Recognition of YtxJ by a helical minibinder

A tryptophan in a surface loop is the most distinctive residue of this site on YtxJ, a bacillithiol system redox-active protein from a Planctomycetota bacterium. Its indole offers a broad nonpolar face and an NH that can donate a hydrogen bond. All structures and binding outcomes described here are computational predictions, not measurements.

Target sequence: MHRAATTEADLEQLIAGSDPAWVFKHSNTCPISSAAFDEFQSYLDTRPDDQAVVVVVQTQRPLSNWIATRLKHTHQSPQVFLVRSGTVLWSASHWSITAAALITARQAAGK

Starting binder, 93 residues: SHPSPEEIEEQEAFLRAALRRLRVGLRRVEERNREEPDDDLEDAIREIRALIRELQDFIRDIRRMSEREAREKFRILRKYYYRLMIYIRMLLA

Folding the sequences together gives this model.
């Protein structure tokens, strides 16, 4: 699993990059988020070269709120985005975050 | 193909009981949040409402689903229901 730095500038660099990247919003006190996070980690084990950042909502609330504004998606937790070149290619929240869904979304993004 | 009437009845009964418990939990968390607003409570309220909506939709759709689809969705949503009820209990403790 890959983790990026915890600033808006670091996230913006990832979001704006030409390679697909994952942004996962995680609640470290919520069992629903733990189940979704397990799915996400399981997916990343099959794609070790994918870029991924995890933002923990409880300890990084301002950054979590910034993501909602920057990506124009209402805050959810858990929530995952696949981004490239400043745009959201795909997103999911709660029980929709499954390894199968992540695989499908990544394949649709190409390369 | 479709689940038996008995299986549908059992699954529906579980879902309706889960809805009742989630609605009670929602009211209690909402009440706590009104008394002392907290971002974690706000997040929980959204999560509880999302699951309530999903259970209502499932009850609406279950008779139109294949046996395989219904069983898988039931398994997934039951897991999330139990986890959310534990979390609600922790928040209200």
């Amino acid at each position: 699993m890959h983790r990026a730095a915890t600033t808006e500038a670091d996230l913006e660099q990832l979001i704006a990059g030409s390679d697909p990247a994952w942004v996962f919003k995680h609640s470290n006190t919520c069992p629903i988020s733990s189940a979704a996070f397990d799915e996400f980690q399981s997916y990343l084990d099959t794609r070790p070269d994918d870029q991924a950042v995890v933002v923990v909502v409880q300890t990084q609330r301002p950054l979590s709120n910034w993501i909602a504004t920057r990506l124009k998606h209402t805050h959810q937790s858990p929530q995952v985005f696949l981004v490239r070149s400043g745009t959201v290619l795909w997103s999911a929240s709660h029980w929709s975050i499954t390894a199968a869904a992540l695989i499908t979304a990544r394949q649709a993004a190409g390369k | 193909s479709h689940p038996s009437p008995e299986e549908i009845e059992e699954q529906e009964a579980f879902l309706r009981a889960a809805l009742r418990r989630l609605r009670v939990g929602l009211r209690r968390v909402e009440e706590r949040n009104r008394e002392e607003p907290d971002d974690d409570l706000e997040d929980a309220i959204r999560e509880i409402r999302a699951l309530i909506r999903e259970l209502q939709d499932f009850i609406r759709d279950i008779r139109r689903m294949s046996e395989r689809e219904a069983r898988e969705k039931f398994r997934i949503l039951r897991k999330y229901y139990y986890r959310l009820m534990i979390y609600i209990r922790m928040l209200l403790a």

In the starting complex, the target's Trp95 lies among Ala50, Leu51 and Glu54 of binder helix 2 and Leu77 and Tyr80 of helix 3. Helix 3 also covers the target's Thr29, Cys30, Pro31, Ile32 and Ala35, while aspartates on helix 2 face the target's Arg61. This design is the first running best.

1. E47F+Y87F is predicted to impair binding. Binder Glu47, in helix 2, only grazes the target's Cys30, Ser77 and His94, while Tyr87, in helix 3, rests against the target's Thr29, Cys30 and Pro31. The mutant trades a flexible acid for a rigid ring and removes the tyrosine hydroxyl. It cannot be placed reliably on the target, and either substitution could be responsible.

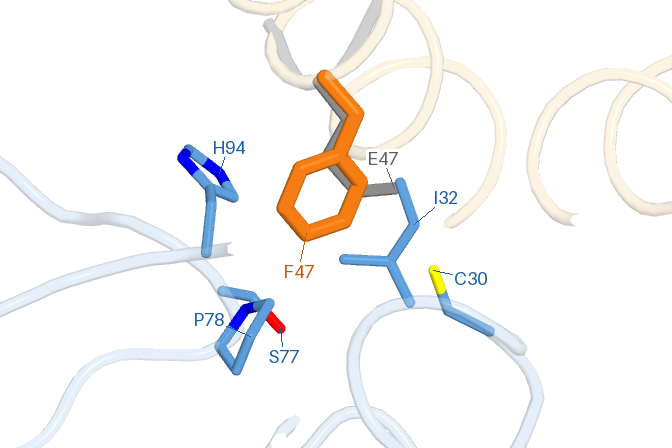
E47F laid onto the earlier design's pose, with the old side chain gray, the new one orange and target residues Cys30, Ile32, Ser77, Pro78 and His94 blue. Here and below, any dashes link polar atoms that lie close in one sampled model; only those that persist from model to model count as bonds in the text.

2. With D43G+A50Y, predicted affinity falls. In binder helix 2, Asp43 forms a salt bridge with target Arg61 and a hydrogen bond to target His75, and Ala50 touches Trp95. Glycine gives up those polar bonds and tends to loosen a helix, while tyrosine may crowd the indole. The mutant's position is too uncertain to separate these explanations.

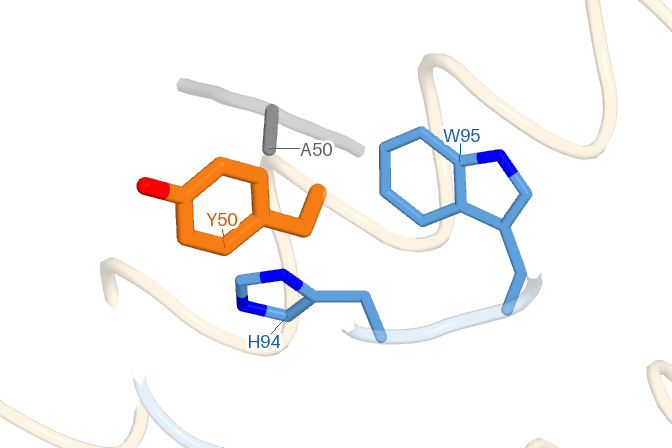
A50Y beside target residues His94 and Trp95.

3. L51M raises predicted affinity greatly and becomes the running best. Both leucine and methionine at this helix 2 position lie against target Trp95. The longer, unbranched methionine, with its polarizable sulfur, probably fits the aromatic ring more closely. Elsewhere, binder Arg83 gains a hydrogen bond to target Ser34, suggesting a small adjustment across the interface.

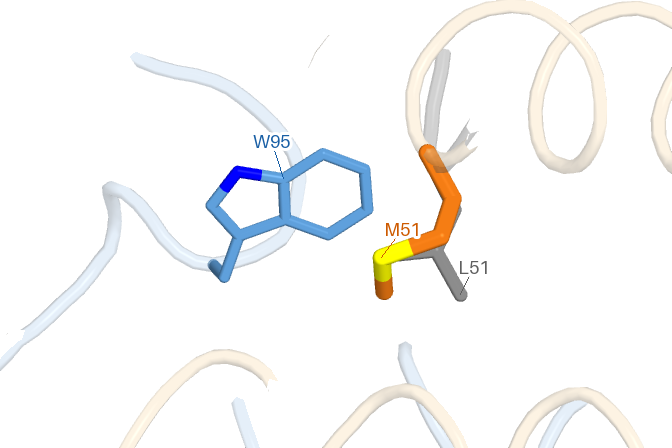
L51M beside target residue Trp95.

4. Predicted affinity falls sharply with D43A+R46K. Alanine suits a helix but cannot reproduce the bonds from Asp43 to the target's Arg61 and His75. Binder Arg46, a turn along helix 2, merely brushes target His75 and Gln76, and lysine keeps its charge. The lost aspartate is thus the likelier cause, though no dependable model of the complex confirms this.

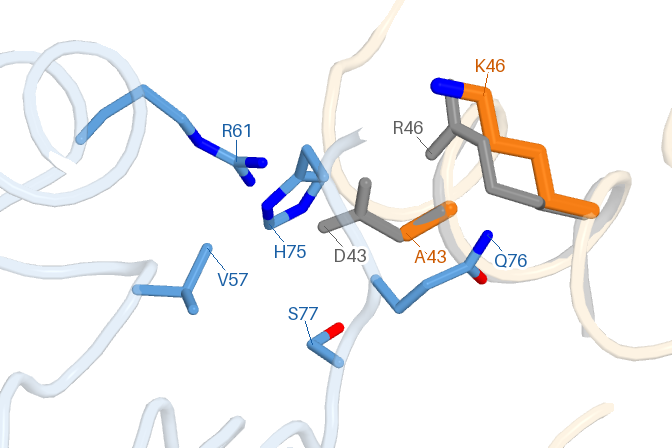
D43A+R46K laid onto the earlier design's pose, with target residues Val57, Arg61, His75, Gln76 and Ser77.

5. D43W is predicted to impair binding severely. A bulky, neutral indole replaces the small carboxylate that pairs with target Arg61, and the binder no longer takes up a well-defined position. Here the effect belongs to position 43 alone, although both lost charge and added size may contribute.

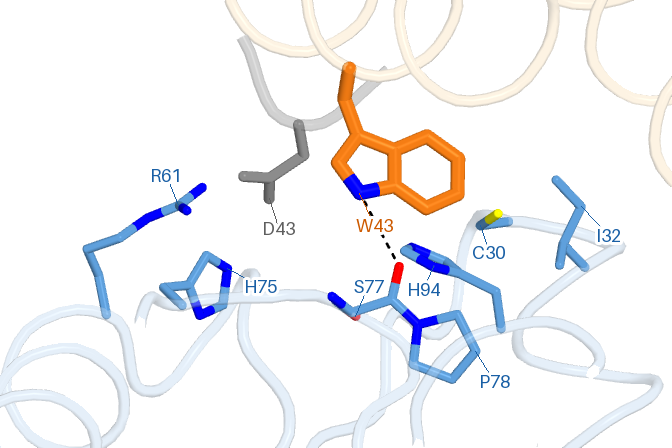
D43W among target residues including Cys30, Arg61, His75 and Ser77.

6. D43Q+E54F brings a large fall in predicted affinity. Glutamine can form hydrogen bonds but has no charge to offer target Arg61. Farther along helix 2, phenylalanine replaces a flexible glutamate lying against target Trp95. The modelled complex is unreliable, so there is no evidence that the rings stack, and neither substitution can be singled out.

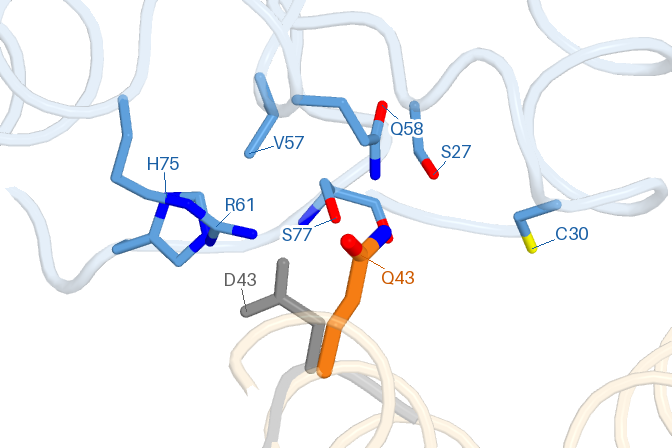
D43Q laid onto the earlier design's pose, near target residues Val57, Gln58, Arg61 and His75.

7. For A50L+R83V, predicted affinity falls steeply. Binder Arg83, in helix 3, touches the target's Pro31 and Ala35 and hydrogen-bonds to Ser34 and the Pro31 backbone. Short, β-branched valine may cover this patch poorly, and leucine may need more room than Ala50 has beside target Trp95. Both ideas remain inferences, since the mutant has no clear binding orientation.

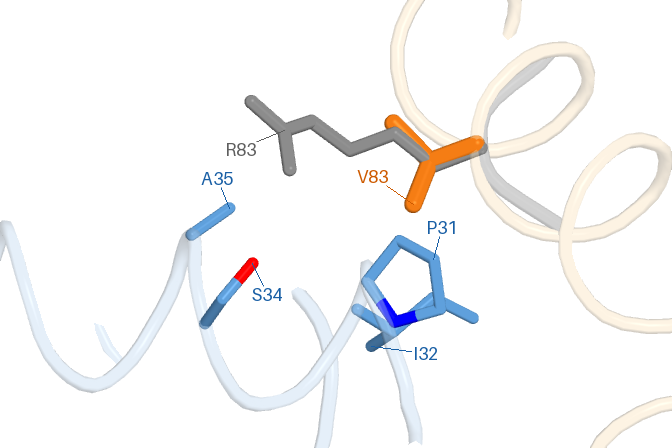
R83V laid onto the earlier design's pose, with target residues Pro31, Ile32, Ser34 and Ala35.

8. Y87T is predicted to impair binding greatly. In the running best, binder Tyr87 spreads over the target's Thr29, Cys30 and Pro31 and hydrogen-bonds to Thr29. Threonine keeps a hydroxyl but lacks the reach and the flat ring, a common partner for proline. That loss plausibly explains why no convincing complex emerges.

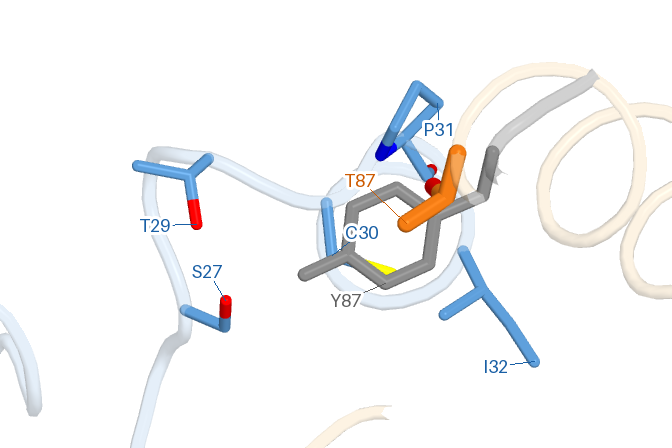
Y87T with target residues Ser27, Thr29, Cys30, Pro31 and Ile32.

9. D39Y+Y87F sends predicted affinity far below that of the running best. Binder Asp39, in helix 2, forms a salt bridge with target Arg61 that tyrosine cannot make. Phenylalanine at 87 preserves the ring but lacks the hydroxyl for bonding to target Thr29. The mutant's placement is uncertain, and either polar loss could matter.

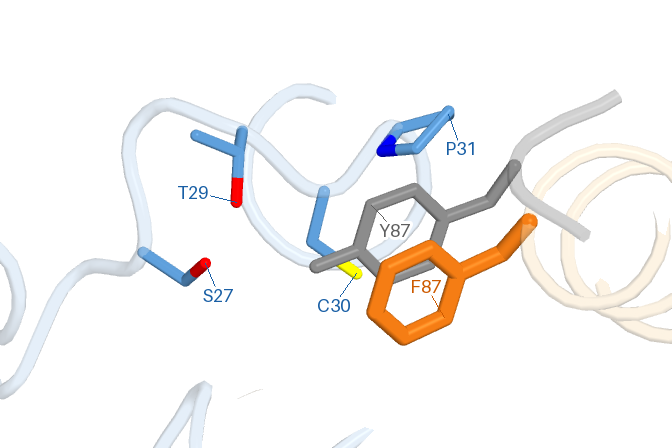
Y87F with target residues Ser27, Thr29, Cys30 and Pro31.

10. With D43Y, predicted affinity again falls sharply. No trustworthy arrangement replaces the one in which Asp43 engages the target's Arg61 and His75. As with tryptophan, a large ring bearing a polar group seems a poor substitute for a compact anion.

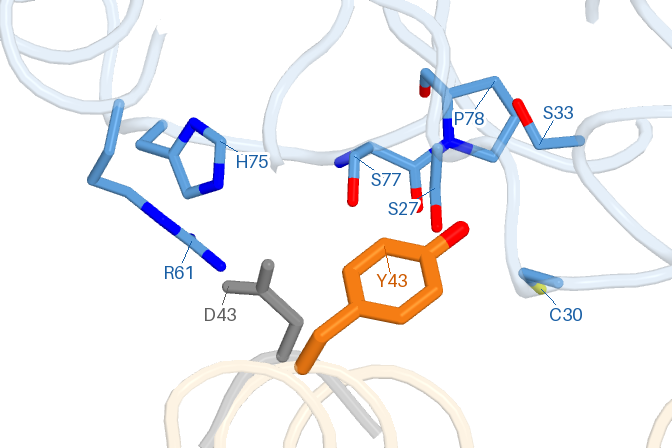
D43Y laid onto the earlier design's pose, near target residues Cys30, Arg61, His75 and Ser77.

11. M51I+Y80H is predicted to impair binding heavily. Binder Met51 meets target Trp95, while Tyr80 reaches from helix 3 to the target's Ile32, Ala35 and Trp95. Isoleucine branches close to the backbone, and histidine is smaller and more polar than tyrosine. Losing the favorable methionine could account for the fall, but the new contacts cannot be assigned reliably.

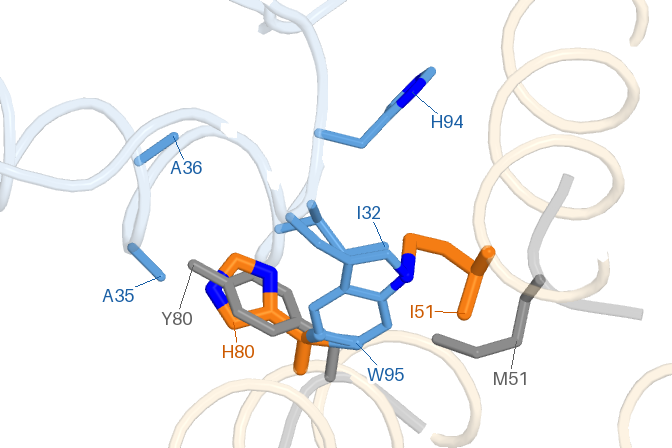
M51I+Y80H with target residues Ile32, Ala35, Ala36, His94 and Trp95.

12. Predicted affinity rises greatly with R83L, which joins L51M in the running best. Leucine gives up the arginine's hydrogen bonds and its contact with target Ala35, settling against Pro31 and Ile32. These nonpolar target residues appear to prefer a hydrocarbon partner of suitable reach. The arginine's bonds may not have repaid the cost of drawing its charge away from water.

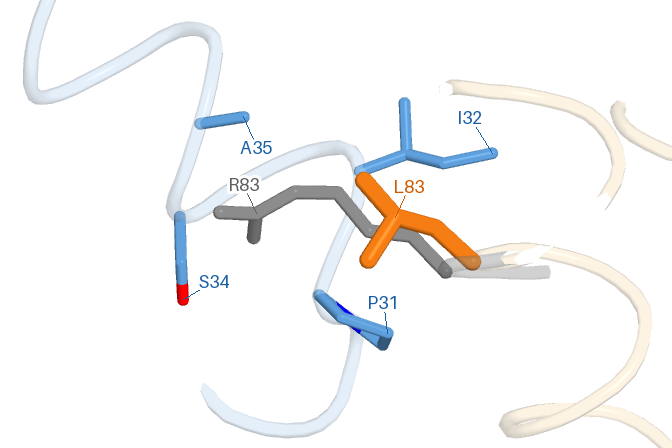
R83L with target residues Pro31, Ile32, Ser34 and Ala35.

13. D43E+E54D causes a large fall in predicted affinity. Both charges survive, but the binder's position becomes ill defined. An extra methylene at 43 may misalign the carboxylate with the target's Arg61 and His75. Shortening Glu54 may break the hydrogen bond it makes to target Trp95 in the running best. Charge alone is evidently insufficient at one or both positions.

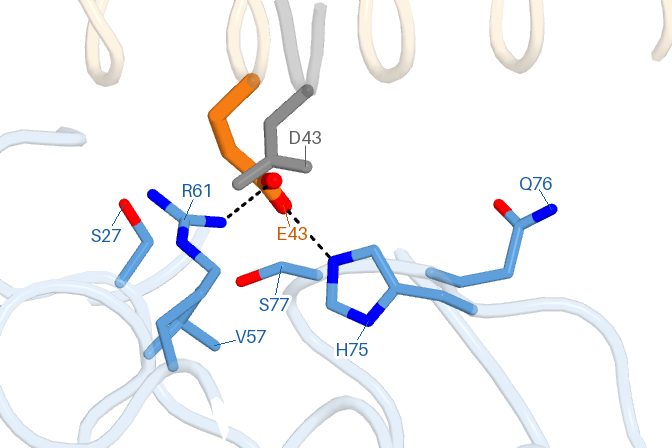
D43E near target residues Val57, Arg61, His75 and Gln76.

14. E47I+Y80S is predicted to improve binding, and both substitutions pass into the running best. Binder Glu47 had rested against target His94, whereas Ile47 adds nonpolar surface against Trp95. Ser80 still touches Trp95 but loses the tyrosine's contacts with target Ile32 and Ala35. In addition, binder Arg46 now leans on target His75, and binder Ile76 reaches Trp95. This comparison alone cannot apportion the credit.

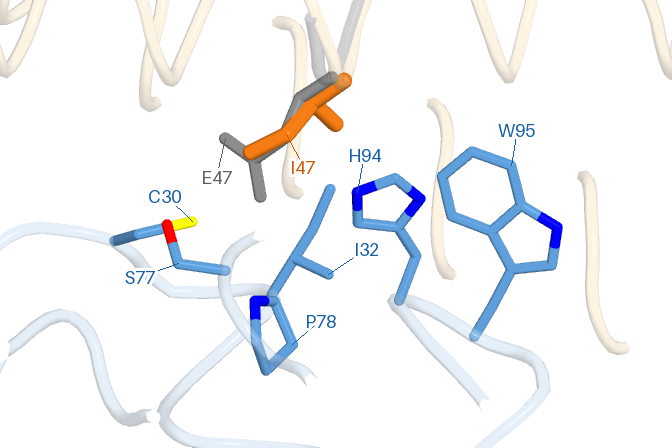
E47I near target residues Cys30, Ile32, His94 and Trp95.

15. S80Y leaves predicted affinity essentially unchanged, so Ser80 stays. The restored tyrosine regains the target's Ile32 and Ala35, but binder Glu54 loses its hydrogen bond to Trp95, Ile76 parts from that indole, and Leu83 parts from Ile32. These changes may cancel. Because the advantage survives with tyrosine back in place, the preceding gain probably comes from Ile47.

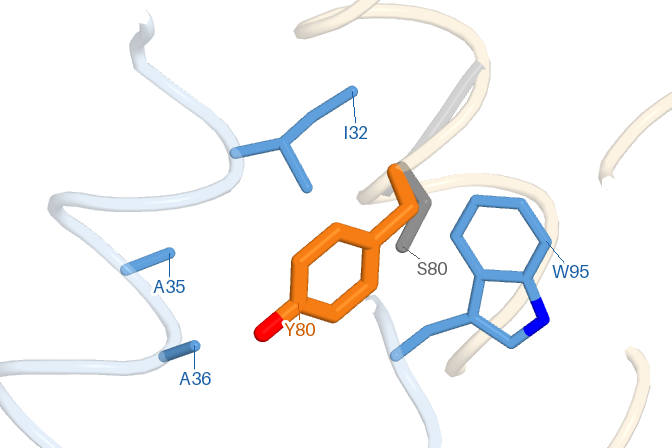
S80Y with target residues Ile32, Ala35, Ala36 and Trp95.

16. With L77M, predicted affinity holds about level, and the running best keeps Leu77. Either side chain reaches from helix 3 to target Trp95. The same exchange helps at position 51, so its value seems to depend on local fit more than on any general preference of the indole for methionine.

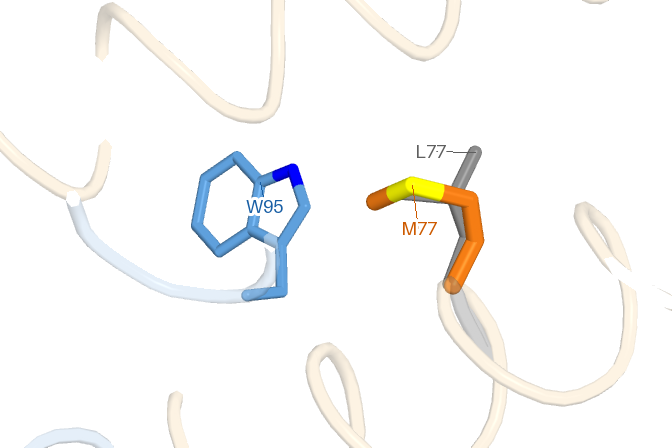
L77M beside target residue Trp95.

The best design overall is mutant 14, which carries E47I+L51M+Y80S+R83L. Its interface is modelled with confidence, and its predicted affinity is far above that of the start.

Final sequence: SHPSPEEIEEQEAFLRAALRRLRVGLRRVEERNREEPDDDLEDAIRIIRAMIRELQDFIRDIRRMSEREAREKFRILRKSYYLLMIYIRMLLA

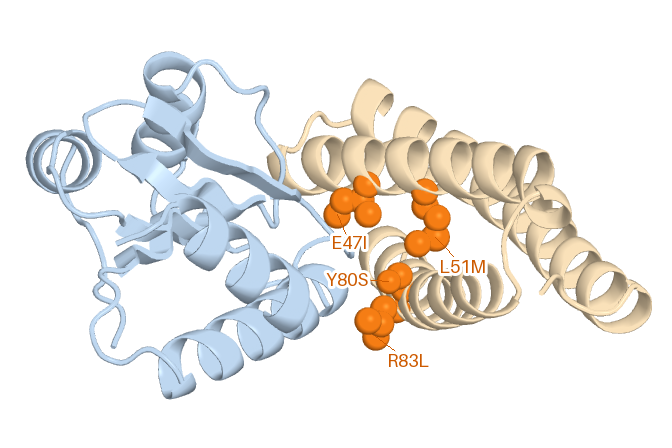
The final complex, with the target pale blue, the binder pale orange and side chains that differ from the start as orange spheres.

The predictions favor a largely nonpolar enclosure for target Trp95, with methionine at binder position 51 and probably isoleucine at 47. Ala50, Ile76 and Leu77 complete it, and Glu54 supplies a hydrogen bond. Position 77 also accepts methionine, and position 80 takes serine or tyrosine. Over the target's Thr29 to Ile32, the favored surface has leucine at 83, next to Leu84, and a full tyrosine at 87.

At target Arg61, the predictions favor keeping binder Asp39, Asp40 and Asp43, although Asp40, which also bonds to target Gln58, is never varied. Every mutant lacking Asp43 loses predicted affinity. The clearest things to avoid are large aromatics at 43 and a short side chain such as threonine at 87. Enlarging Ala50, replacing Asp39 or Glu54, and removing the Tyr87 hydroxyl also look unfavorable, though that evidence comes only from paired substitutions.